# An antibody Fv against a RelE/ParE family toxin

A glutamate on one of the target's helices lay in the middle of the binding site, where three antibody side chains reached it with their hydroxyl groups. The target was a type II toxin-antitoxin system RelE/ParE family toxin from Nitrospirota. All structures and binding outcomes here were predicted by computer, and none was measured.

Target sequence: MERGDLAFHPKASEEYIEALGWYAQCGEHLGQGFEQEIDRSLRLIADSPERWPHHEPHHRRILVRRFPYVIVYFLQGAKVWIVAIAHGHRKPGYWRSRTVPI

Starting Fv: VH: EVQLVESGGGLVQPGGSLRLSCVASGLTFSGNYMSWVRQAPGKGLEWVSAISPFTNITYYSDSVKGRFTISRDSSMNTLYLQMDSLRVEDTAVYFCARLPQGLFPRFLNRNAEDYYWGQGTLVTVSS VL: QSVVTQPPSVSAAPGQKVTISCSGGSFDFDSSFVSWYQQLPGTAPKLLIYDNNKRRSGIPDRFSGSKSGTSATLDITGLQTGDEADYYCGTWDSSSGVWVFGGGTKLTVL

Predicted structure:
């Protein structure tokens, strides 16, 4: 599959911005590190969207290095929907109700 | 019309300071990185610094780290570069630019083709 | 240090094709997104190509980009004398937190 066209569910965007803000308050290097590791993970997803393991029949996930986060996404045609930037302490599958435009 | 306009360049002695400004018009800059890029006379492009659109997170090239400070005033749609402890090798045209760095901000911001450069402002560091 | 390499110069006659290469060696270039810039003499750089192969609006289709493995290329077909410029590739190295430009390629149309 060619590099995917990424899109973000609004709730995933909120999760990322909140987490980024929290790490940035903890320290400049932690904010930088979190931003860089999420960006790295997104680039890996965009480069090879079908490479990463299924978490559910249609959803896939990638572990974020250094931070207790998982990026949850699914494929819709050529589009790659990021549905969660999920902290490991959240309930498994809490993002399942998140729907995207067709 | 979209414009990035730099100002604040000039002649300064080594060890001196300058503050560059970049004012944006015709564009909302929310949701994307902003960068400073410089070009010494007759040389290639050198990235200097970038600021994240969301927090106080900043990035610097090793050549300026500890001497330069990037900042942004969102209410004035203005980007700044505070340059301290200037050296002769900092002599260059300094451009304000929106570069396609960071995947998340690009997909939040619907203006995906808004990657513009200013015309540059000259900084000369000389005795 | 993150380094991206370009040939210092290329040349061809009007109407011909040139290829300008851009290769990375010190970071995860395979997953990077490359952009290409044209700088005409005495002007600011102008974005031609972003995301490896996407043309900016208003750029003629005789400019095209591609990326394979550790190398990216800018192809310019139907060369015109107005294409004489310096060409730069650029990318973000997310592991180091720096943007990197190639050293630039001077295109001469003879």
């Amino acid at each position: 599959m060619e590099r995917g066209d990424l899109a973000f569910h609004p709730k995933a965007s909120e999760e990322y911005i909140e987490a980024l803000g929290w790490y940035a308050q903890c320290g400049e290097h932690l904010g930088q590190g979190f931003e860089q590791e999420i960006d790295r993970s997104l680039r890996l997803i965009a480069d090879s969207p079908e490479r990463w393991p299924h978490h559910e029949p249609h959803h896939r996930r990638i572990l974020v290095r250094r931070f207790p986060y998982v990026i949850v996404y699914f494929l819709q045609g050529a589009k790659v929907w990021i549905v969660a930037i999920a902290h490991g302490h959240r309930k498994p599958g809490y993002w399942r109700s998140r729907t995207v435009p067709i | 019309e979209v414009q990035l306009v730099e100002s604040g360049g000039g002649l300064v002695q080594p060890g001196g300071s300058l503050r560059l400004s970049c004012v944006a018009s015709g564009l909302t800059f929310s949701g994307n990185y902003m960068s400073w890029v410089r070009q010494a006379p007759g040389k290639g492009l050198e990235w200097v610094s970038a600021i994240s659109p969301f927090t106080n997170i900043t990035y610097y090239s090793d050549s300026v780290k500890g001497r330069f400070t990037i900042s942004r005033d969102s209410s004035m749609n203005t980007l700044y570069l505070q340059m301290d402890s200037l050296r002769v090798e900092d002599t260059a045209v300094y451009f304000c630019a929106r570069l396609p760095q960071g995947l998340f901000p690009r997909f939040l911001n619907r203006n995906a083709e808004d990657y513009y450069w200013g015309q540059g402002t000259l900084v000369t560091v000389s005795s | 240090q993150s380094v991206v390499t370009q040939p210092p110069s290329v040349s061809a006659a009007p109407g011909q094709k040139v290829t300008i290469s851009c290769s990375g060696g010190s970071f995860d270039f395979d997953s990077s997104f490359v952009s290409w810039y044209q700088q005409l003499p005495g002007t600011a750089p102008k974005l031609l190509i972003y995301d490896n192969n996407k043309r900016r609006s208003g750029i003629p289709d005789r400019f095209s980009g591609s990326k394979s493995g550790t190398s990216a290329t800018l192809d310019i077909t139907g060369l015109q004398t107005g294409d004489e410029a310096d060409y730069y590739c650029g990318t973000w190295d997310s592991s180091s937190g720096v943007w990197v430009f190639g050293g630039g390629t001077k295109l001469t149309v003879l």

HC and LC mark the antibody's heavy and light chains, and residues without a prefix belong to the target. Numbering runs sequentially along each chain rather than by an antibody scheme.

The glutamate was E35, and its hydrogen-bond partners were HC Y33, HC S52 and HC Y59. CDR-H2 also covered I17, L20 and A24, while CDR-H3 reached from L6 and F8 on a strand to the helical D39, L42 and R43. Each mutant was built on, and compared with, the best design so far, called the baseline.

## The helical face around E35

With HC Y59T, predicted affinity fell sharply. The tyrosine in CDR-H2 had rested against Q32 and Q36 while hydrogen bonding to E35. Threonine keeps a hydroxyl but is probably too short to do either job. The mutant could not be placed reliably on the target, so its contacts remained uncertain.

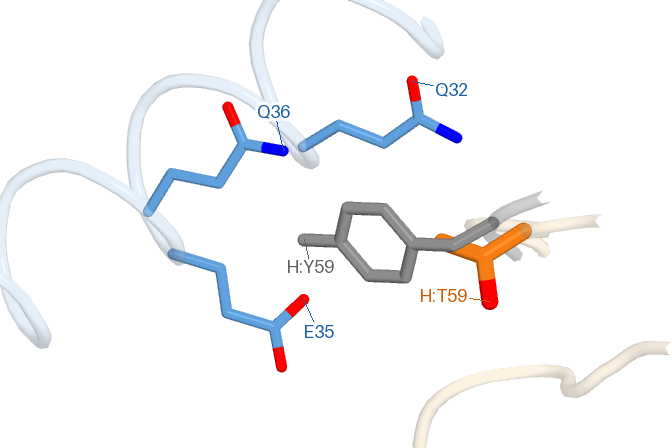
HC Y59T near Q32, E35 and Q36, with the old side chain in gray, the new one in orange and target residues in blue. Throughout, dashed lines are the polar contacts of just the one model drawn; some don't hold up in repeat predictions, and the text doesn't count them.

The combination of HC S52G, HC T58P, HC F104Y and LC D51N was computed to be strongly unfavorable. Glycine gave up the serine's hydrogen bond to E35. HC F104 had touched F8, S13, Y16 and I17, whereas tyrosine kept only Y16, perhaps because its hydroxyl suited that largely nonpolar patch poorly. The proline retained a backbone bond to Q32 and met E28, and LC position 51 made no lasting contact either way. No single substitution could be blamed.

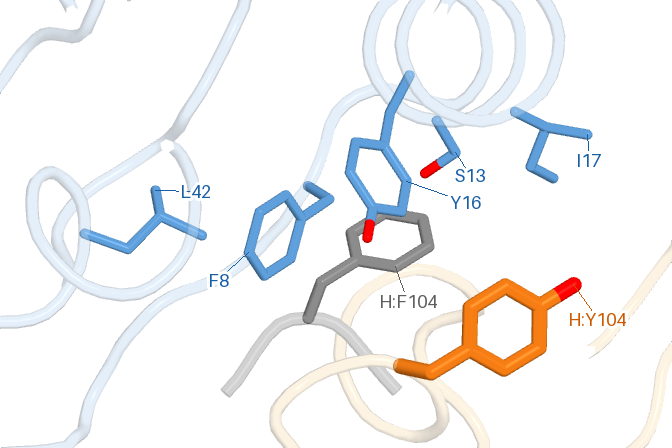
HC F104Y with F8, S13, Y16, I17 and L42.

## CDR-H3 and its surroundings

HC G102M had a positive predicted effect. Glycine had only grazed D39 and R43, but methionine lay against E35 and D39, and neighboring HC Q101 gained a backbone hydrogen bond to R43. A flexible nonpolar side chain can cover the carbon portions of charged residues, and this one probably filled unused space. The mutant became the baseline.

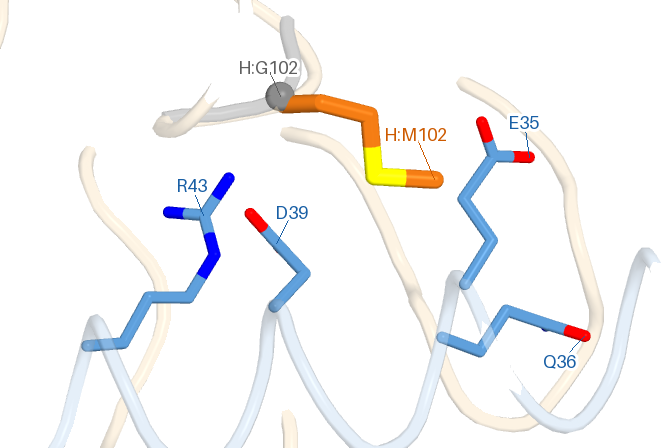
HC G102M with E35, Q36, D39 and R43.

Predicted affinity dropped steeply when HC Y33P, HC R106S, LC Y50Q and LC G97N were made together. Proline removed the tyrosine's packing and hydrogen bond at E35, while the asparagine merely brushed Q32 and Q36. The other two positions had no steady contact before or after. The Fv also shifted, and CDR-H3 lost contacts with E35, L42 and R43, so the cost may have extended well beyond one bond.

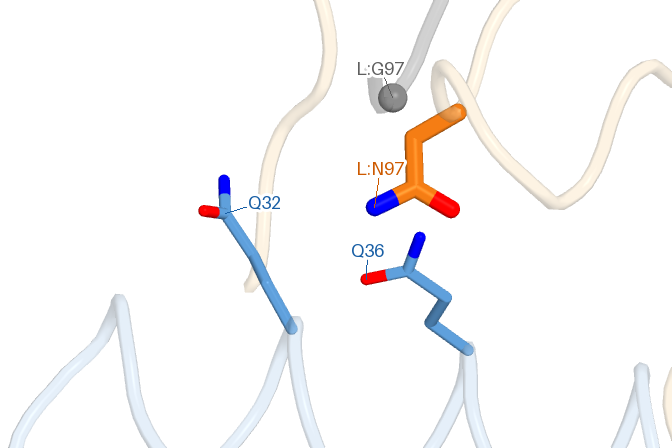
LC G97N with Q32 and Q36.

For HC I57P, HC R106K, HC F107L and LC F33L together, the predicted effect was strongly negative. In CDR-H2, proline kept G31 and Q32 but traded the isoleucine's nonpolar partners, L20 and A24, for E28 and E35. In CDR-H3, lysine reached F8, and leucine moved from L6 and A7 toward S13 and Y16, retaining F8. LC L33 still met R3. The binding geometry changed, and HC T55 also left L20, suggesting that the new contacts did not repay uncovering that patch.

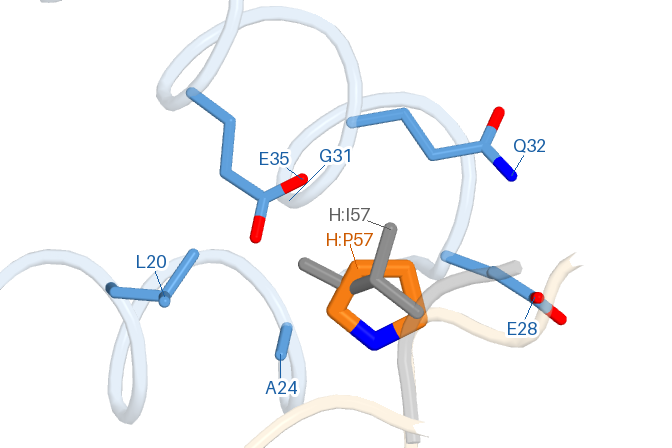
HC I57P with L20, A24, E28, G31, Q32 and E35.

The pair HC F107I and LC S31I was computed to be favorable. HC I107 met L6, A7 and F8, just as phenylalanine had. In CDR-L1, serine had scarcely reached R43 and D47, whereas isoleucine packed against both and against L44. LC D28 also gained a salt bridge to R40, and LC F33 and LC S94 added packing on R43 and R40, respectively. The broader light-chain footprint was a plausible cause, although neither substitution was tested alone. Both entered the baseline.

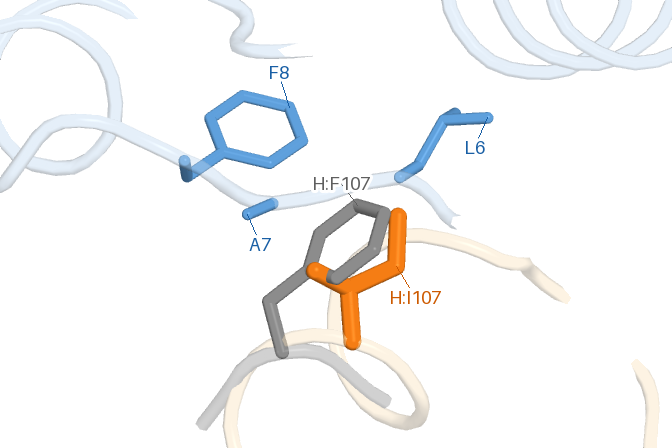
HC F107I with L6, A7 and F8.

HC L103R brought a large fall in predicted affinity. Arginine preserved the leucine's backbone hydrogen bond to D39 and its contact with L42, but lost the packing on R43 and formed no salt bridge. An unpaired positive charge beside nonpolar L42 and positive R43 was probably costly.

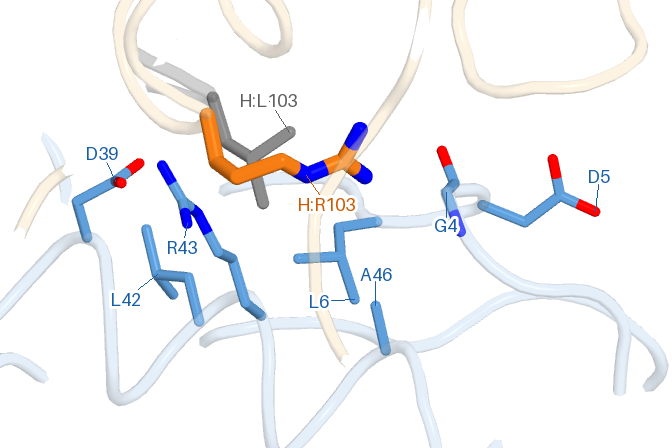
HC L103R with L6, D39, L42, R43 and A46.

## The light-chain side of the interface

The predicted effect of HC Y33R, HC N56G, LC F27L and LC D30Y was negative. Although arginine might seem a natural partner for E35, it made no steady contact, and the tyrosine's bond and packing were lost. Slight touches from HC N56 to E28 and from LC D30 to D47 disappeared, while LC position 27 stayed clear of the target. CDR-H2 also lost contacts with L20, A24 and E28, leaving several possible causes.

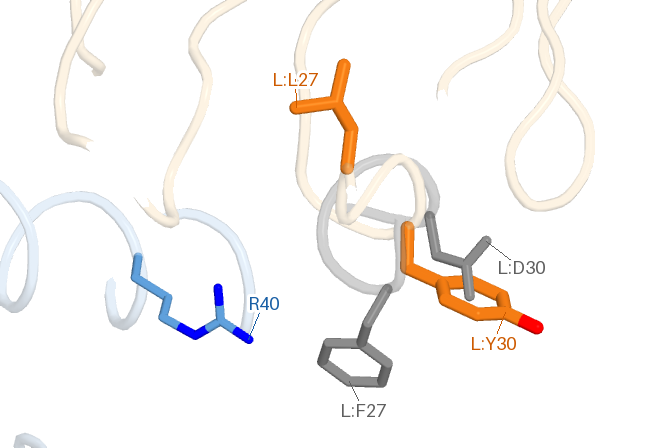
LC D30Y and LC F27L with R40.

HC L108V with LC I31L left predicted affinity about the same. The valine in CDR-H3 met F8, where leucine had only skimmed S13. LC L31 kept L44 and D47 and replaced packing on R43 with a backbone hydrogen bond, while LC S94 lost contacts with R40 and R43. Gains and losses may have balanced, and the baseline was retained.

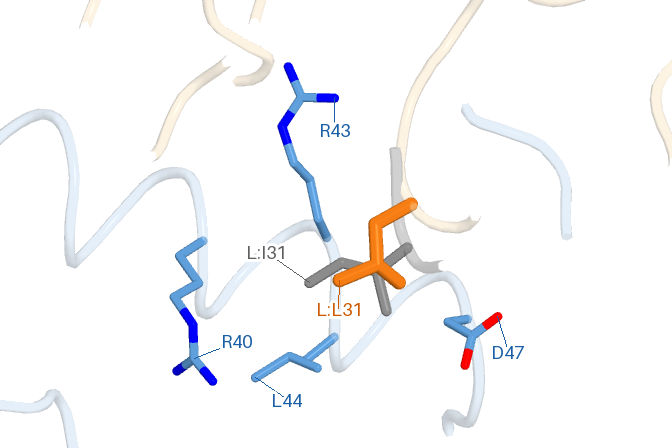
LC I31L with R40, R43, L44 and D47.

In CDR-L3, LC S94I plus LC S96D was computed to be roughly neutral. LC S94 had hydrogen bonded to D39 and R43 and, through its backbone, to Q36. Isoleucine lost those bonds but lay against Q36, R40 and R43, so packing apparently could stand in for polar contacts here. LC position 96 remained at the fringe of Q36, and neither substitution was kept.

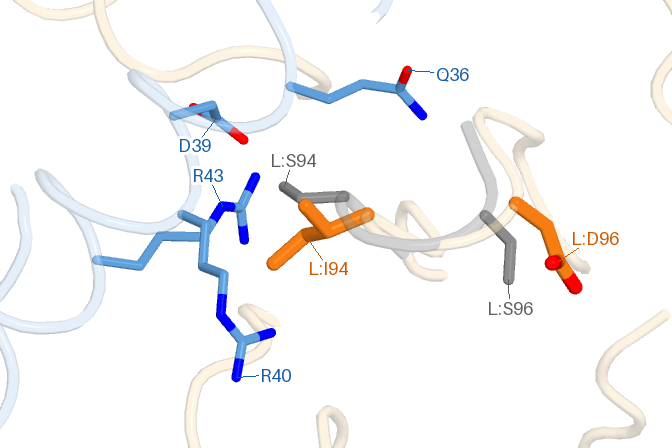
LC S94I and LC S96D with Q36, D39, R40 and R43.

Predicted affinity fell with LC D51K and LC G97L. The lysine in CDR-L2 lost the aspartate's faint contact with E2. Leucine packed against Q36, which glycine had hardly reached, but the Fv repositioned and HC Y59 lost that same residue. HC F54 also left L20, although HC F104 gained L6, L42 and R43. The added bulk may have displaced contacts worth more than those it created.

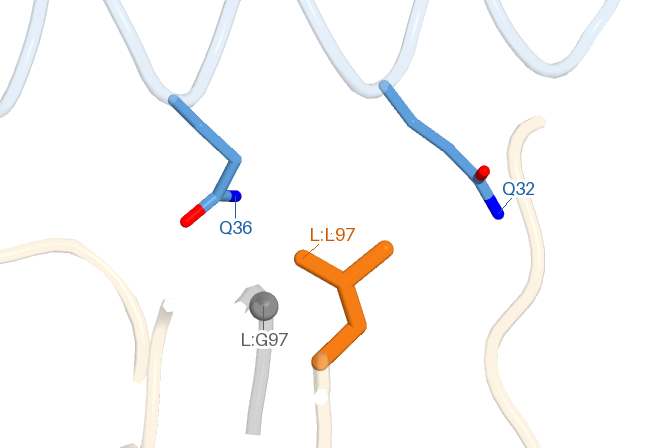
LC G97L with Q32 and Q36.

## CDR-H2 and CDR-H3 across the helices

HC I57N combined with HC Y59V was computed to be highly unfavorable. Asparagine kept Q32 but lost the isoleucine's contacts with L20, A24 and G31. Valine only grazed Q32, giving up the tyrosine's packing on Q36 and its bond to E35. HC T58 also lost its bonds to E28. As with HC Y59T, a short side chain seemed unable to replace the ring, though the asparagine may have shared the blame.

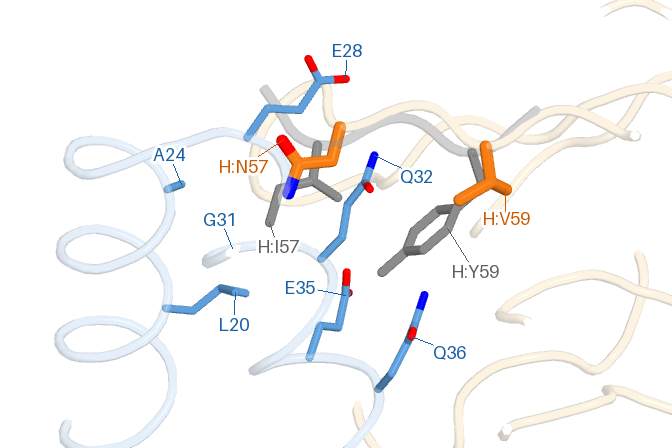
HC I57N and HC Y59V with L20, A24, G31, Q32, E35 and Q36.

Predicted affinity rose with HC G31S, HC T55Y, HC Q101R and HC L103I. HC T55 had touched L20 and A24; tyrosine added I17 and G21 and hydrogen bonded to the I17 backbone. Small residues such as G21 and A24 leave room for a ring to lie along a helix. HC R101 exchanged a backbone bond to R43 for a salt bridge with D39. HC I103 packed on D39 and L42, losing the leucine's backbone bond and R43 contact, and HC S31 stayed off the target.

The Fv settled differently, with HC F54 gaining Y16 and I17 and HC Y33 losing its bond to E35, which was thus apparently dispensable in this arrangement. Credit could not be divided among the four substitutions, and all were carried forward.

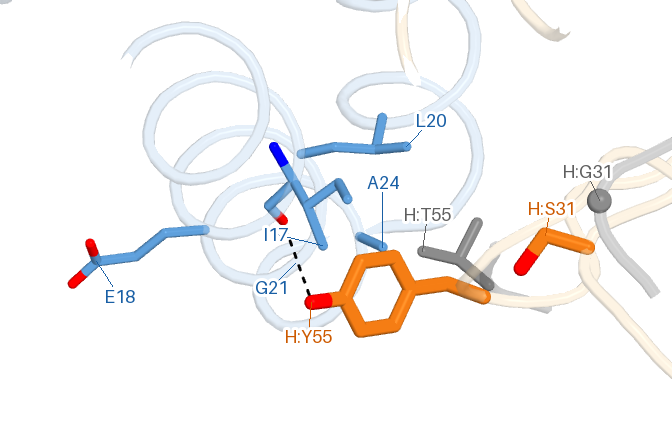
HC T55Y and HC G31S with I17, L20, G21 and A24.

HC Y59W together with the reversion HC I103L had a negative predicted effect. Tryptophan still covered Q32 and E35, but lost Q36 and the tyrosine's hydrogen bonds to E35 and the Q32 backbone. Leucine retained only L42. HC Y33 regained E35, but the salt bridges from HC R101 to D39 and from HC R106 to D5 disappeared. Either substitution could have been responsible.

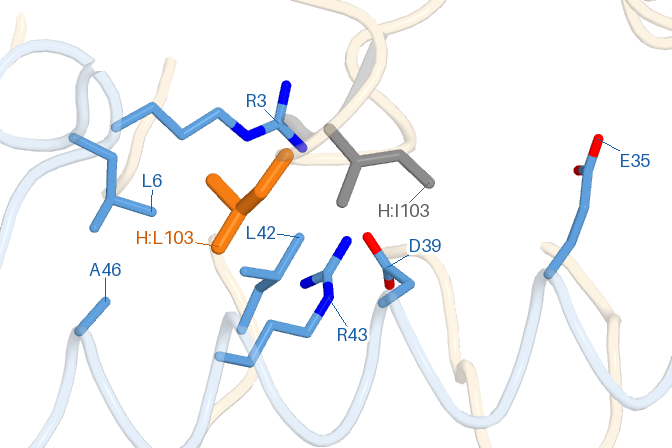
HC I103L with L6, E35, D39, L42 and R43.

With HC Y55V, the predicted effect was negative and large. Valine touched only L20, giving up I17, G21, A24 and the hydrogen bond to the I17 backbone, and HC F54 lost Y16 and L20. This single substitution suggested that nonpolar character was not enough, and that the tyrosine's reach, and perhaps its hydroxyl, mattered.

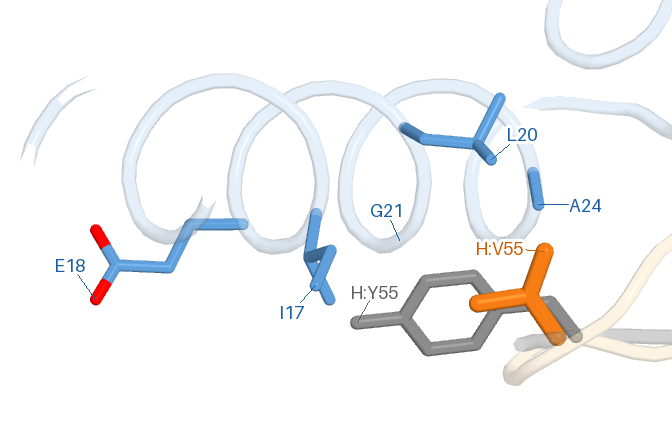
HC Y55V with I17, L20, G21 and A24.

## What the predictions favored

The best design carried HC G31S, HC T55Y, HC Q101R, HC G102M, HC L103I, HC F107I and LC S31I. Its predicted affinity was far above that of the starting Fv, and its interface was modelled with confidence.

Final Fv: VH: EVQLVESGGGLVQPGGSLRLSCVASGLTFSSNYMSWVRQAPGKGLEWVSAISPFYNITYYSDSVKGRFTISRDSSMNTLYLQMDSLRVEDTAVYFCARLPRMIFPRILNRNAEDYYWGQGTLVTVSS VL: QSVVTQPPSVSAAPGQKVTISCSGGSFDFDISFVSWYQQLPGTAPKLLIYDNNKRRSGIPDRFSGSKSGTSATLDITGLQTGDEADYYCGTWDSSSGVWVFGGGTKLTVL

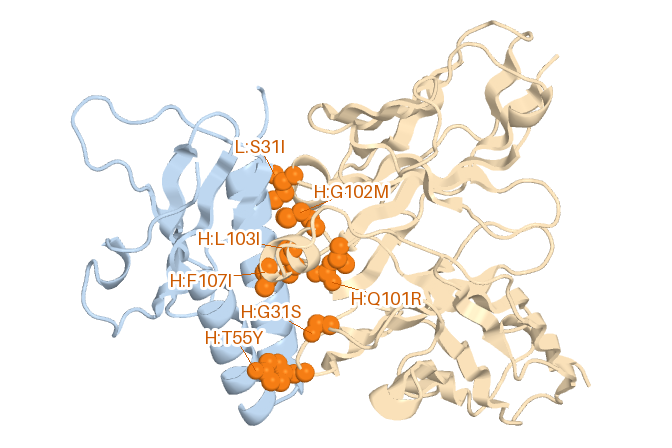
The whole final complex, with the target in pale blue, the binder in pale orange and side chains that differ from the start as orange spheres.

The predictions favored broad coverage of the helical patch from Y16 to A24, supplied by HC F54, HC Y55 and HC I57. Along Q32, E35 and Q36 they favored tyrosine at HC position 59, which combined packing with hydrogen bonds, while HC S52 gave E35 another hydroxyl. The clearest support, from single substitutions, was for the two tyrosines and for methionine over glycine at HC position 102.

In CDR-H3, the favored pattern was nonpolar side chains flanked by paired charges. HC M102 ended up against L6, L42 and R43, HC I103 against D39 and L42, and HC I107 against F8, S13, Y16 and I17, while HC R101 and HC R106 paired with D39 and D5. On the light chain, isoleucine or leucine at position 31 suited L44 and D47, and position 94 appeared to accept either polar bonds or packing.

The predictions argued against short side chains at HC positions 55 and 59 and against arginine at HC position 103. Less certainly, since those substitutions came in groups, they also discouraged removing hydroxyls around E35, or placing proline or a polar residue where HC I57 covered L20.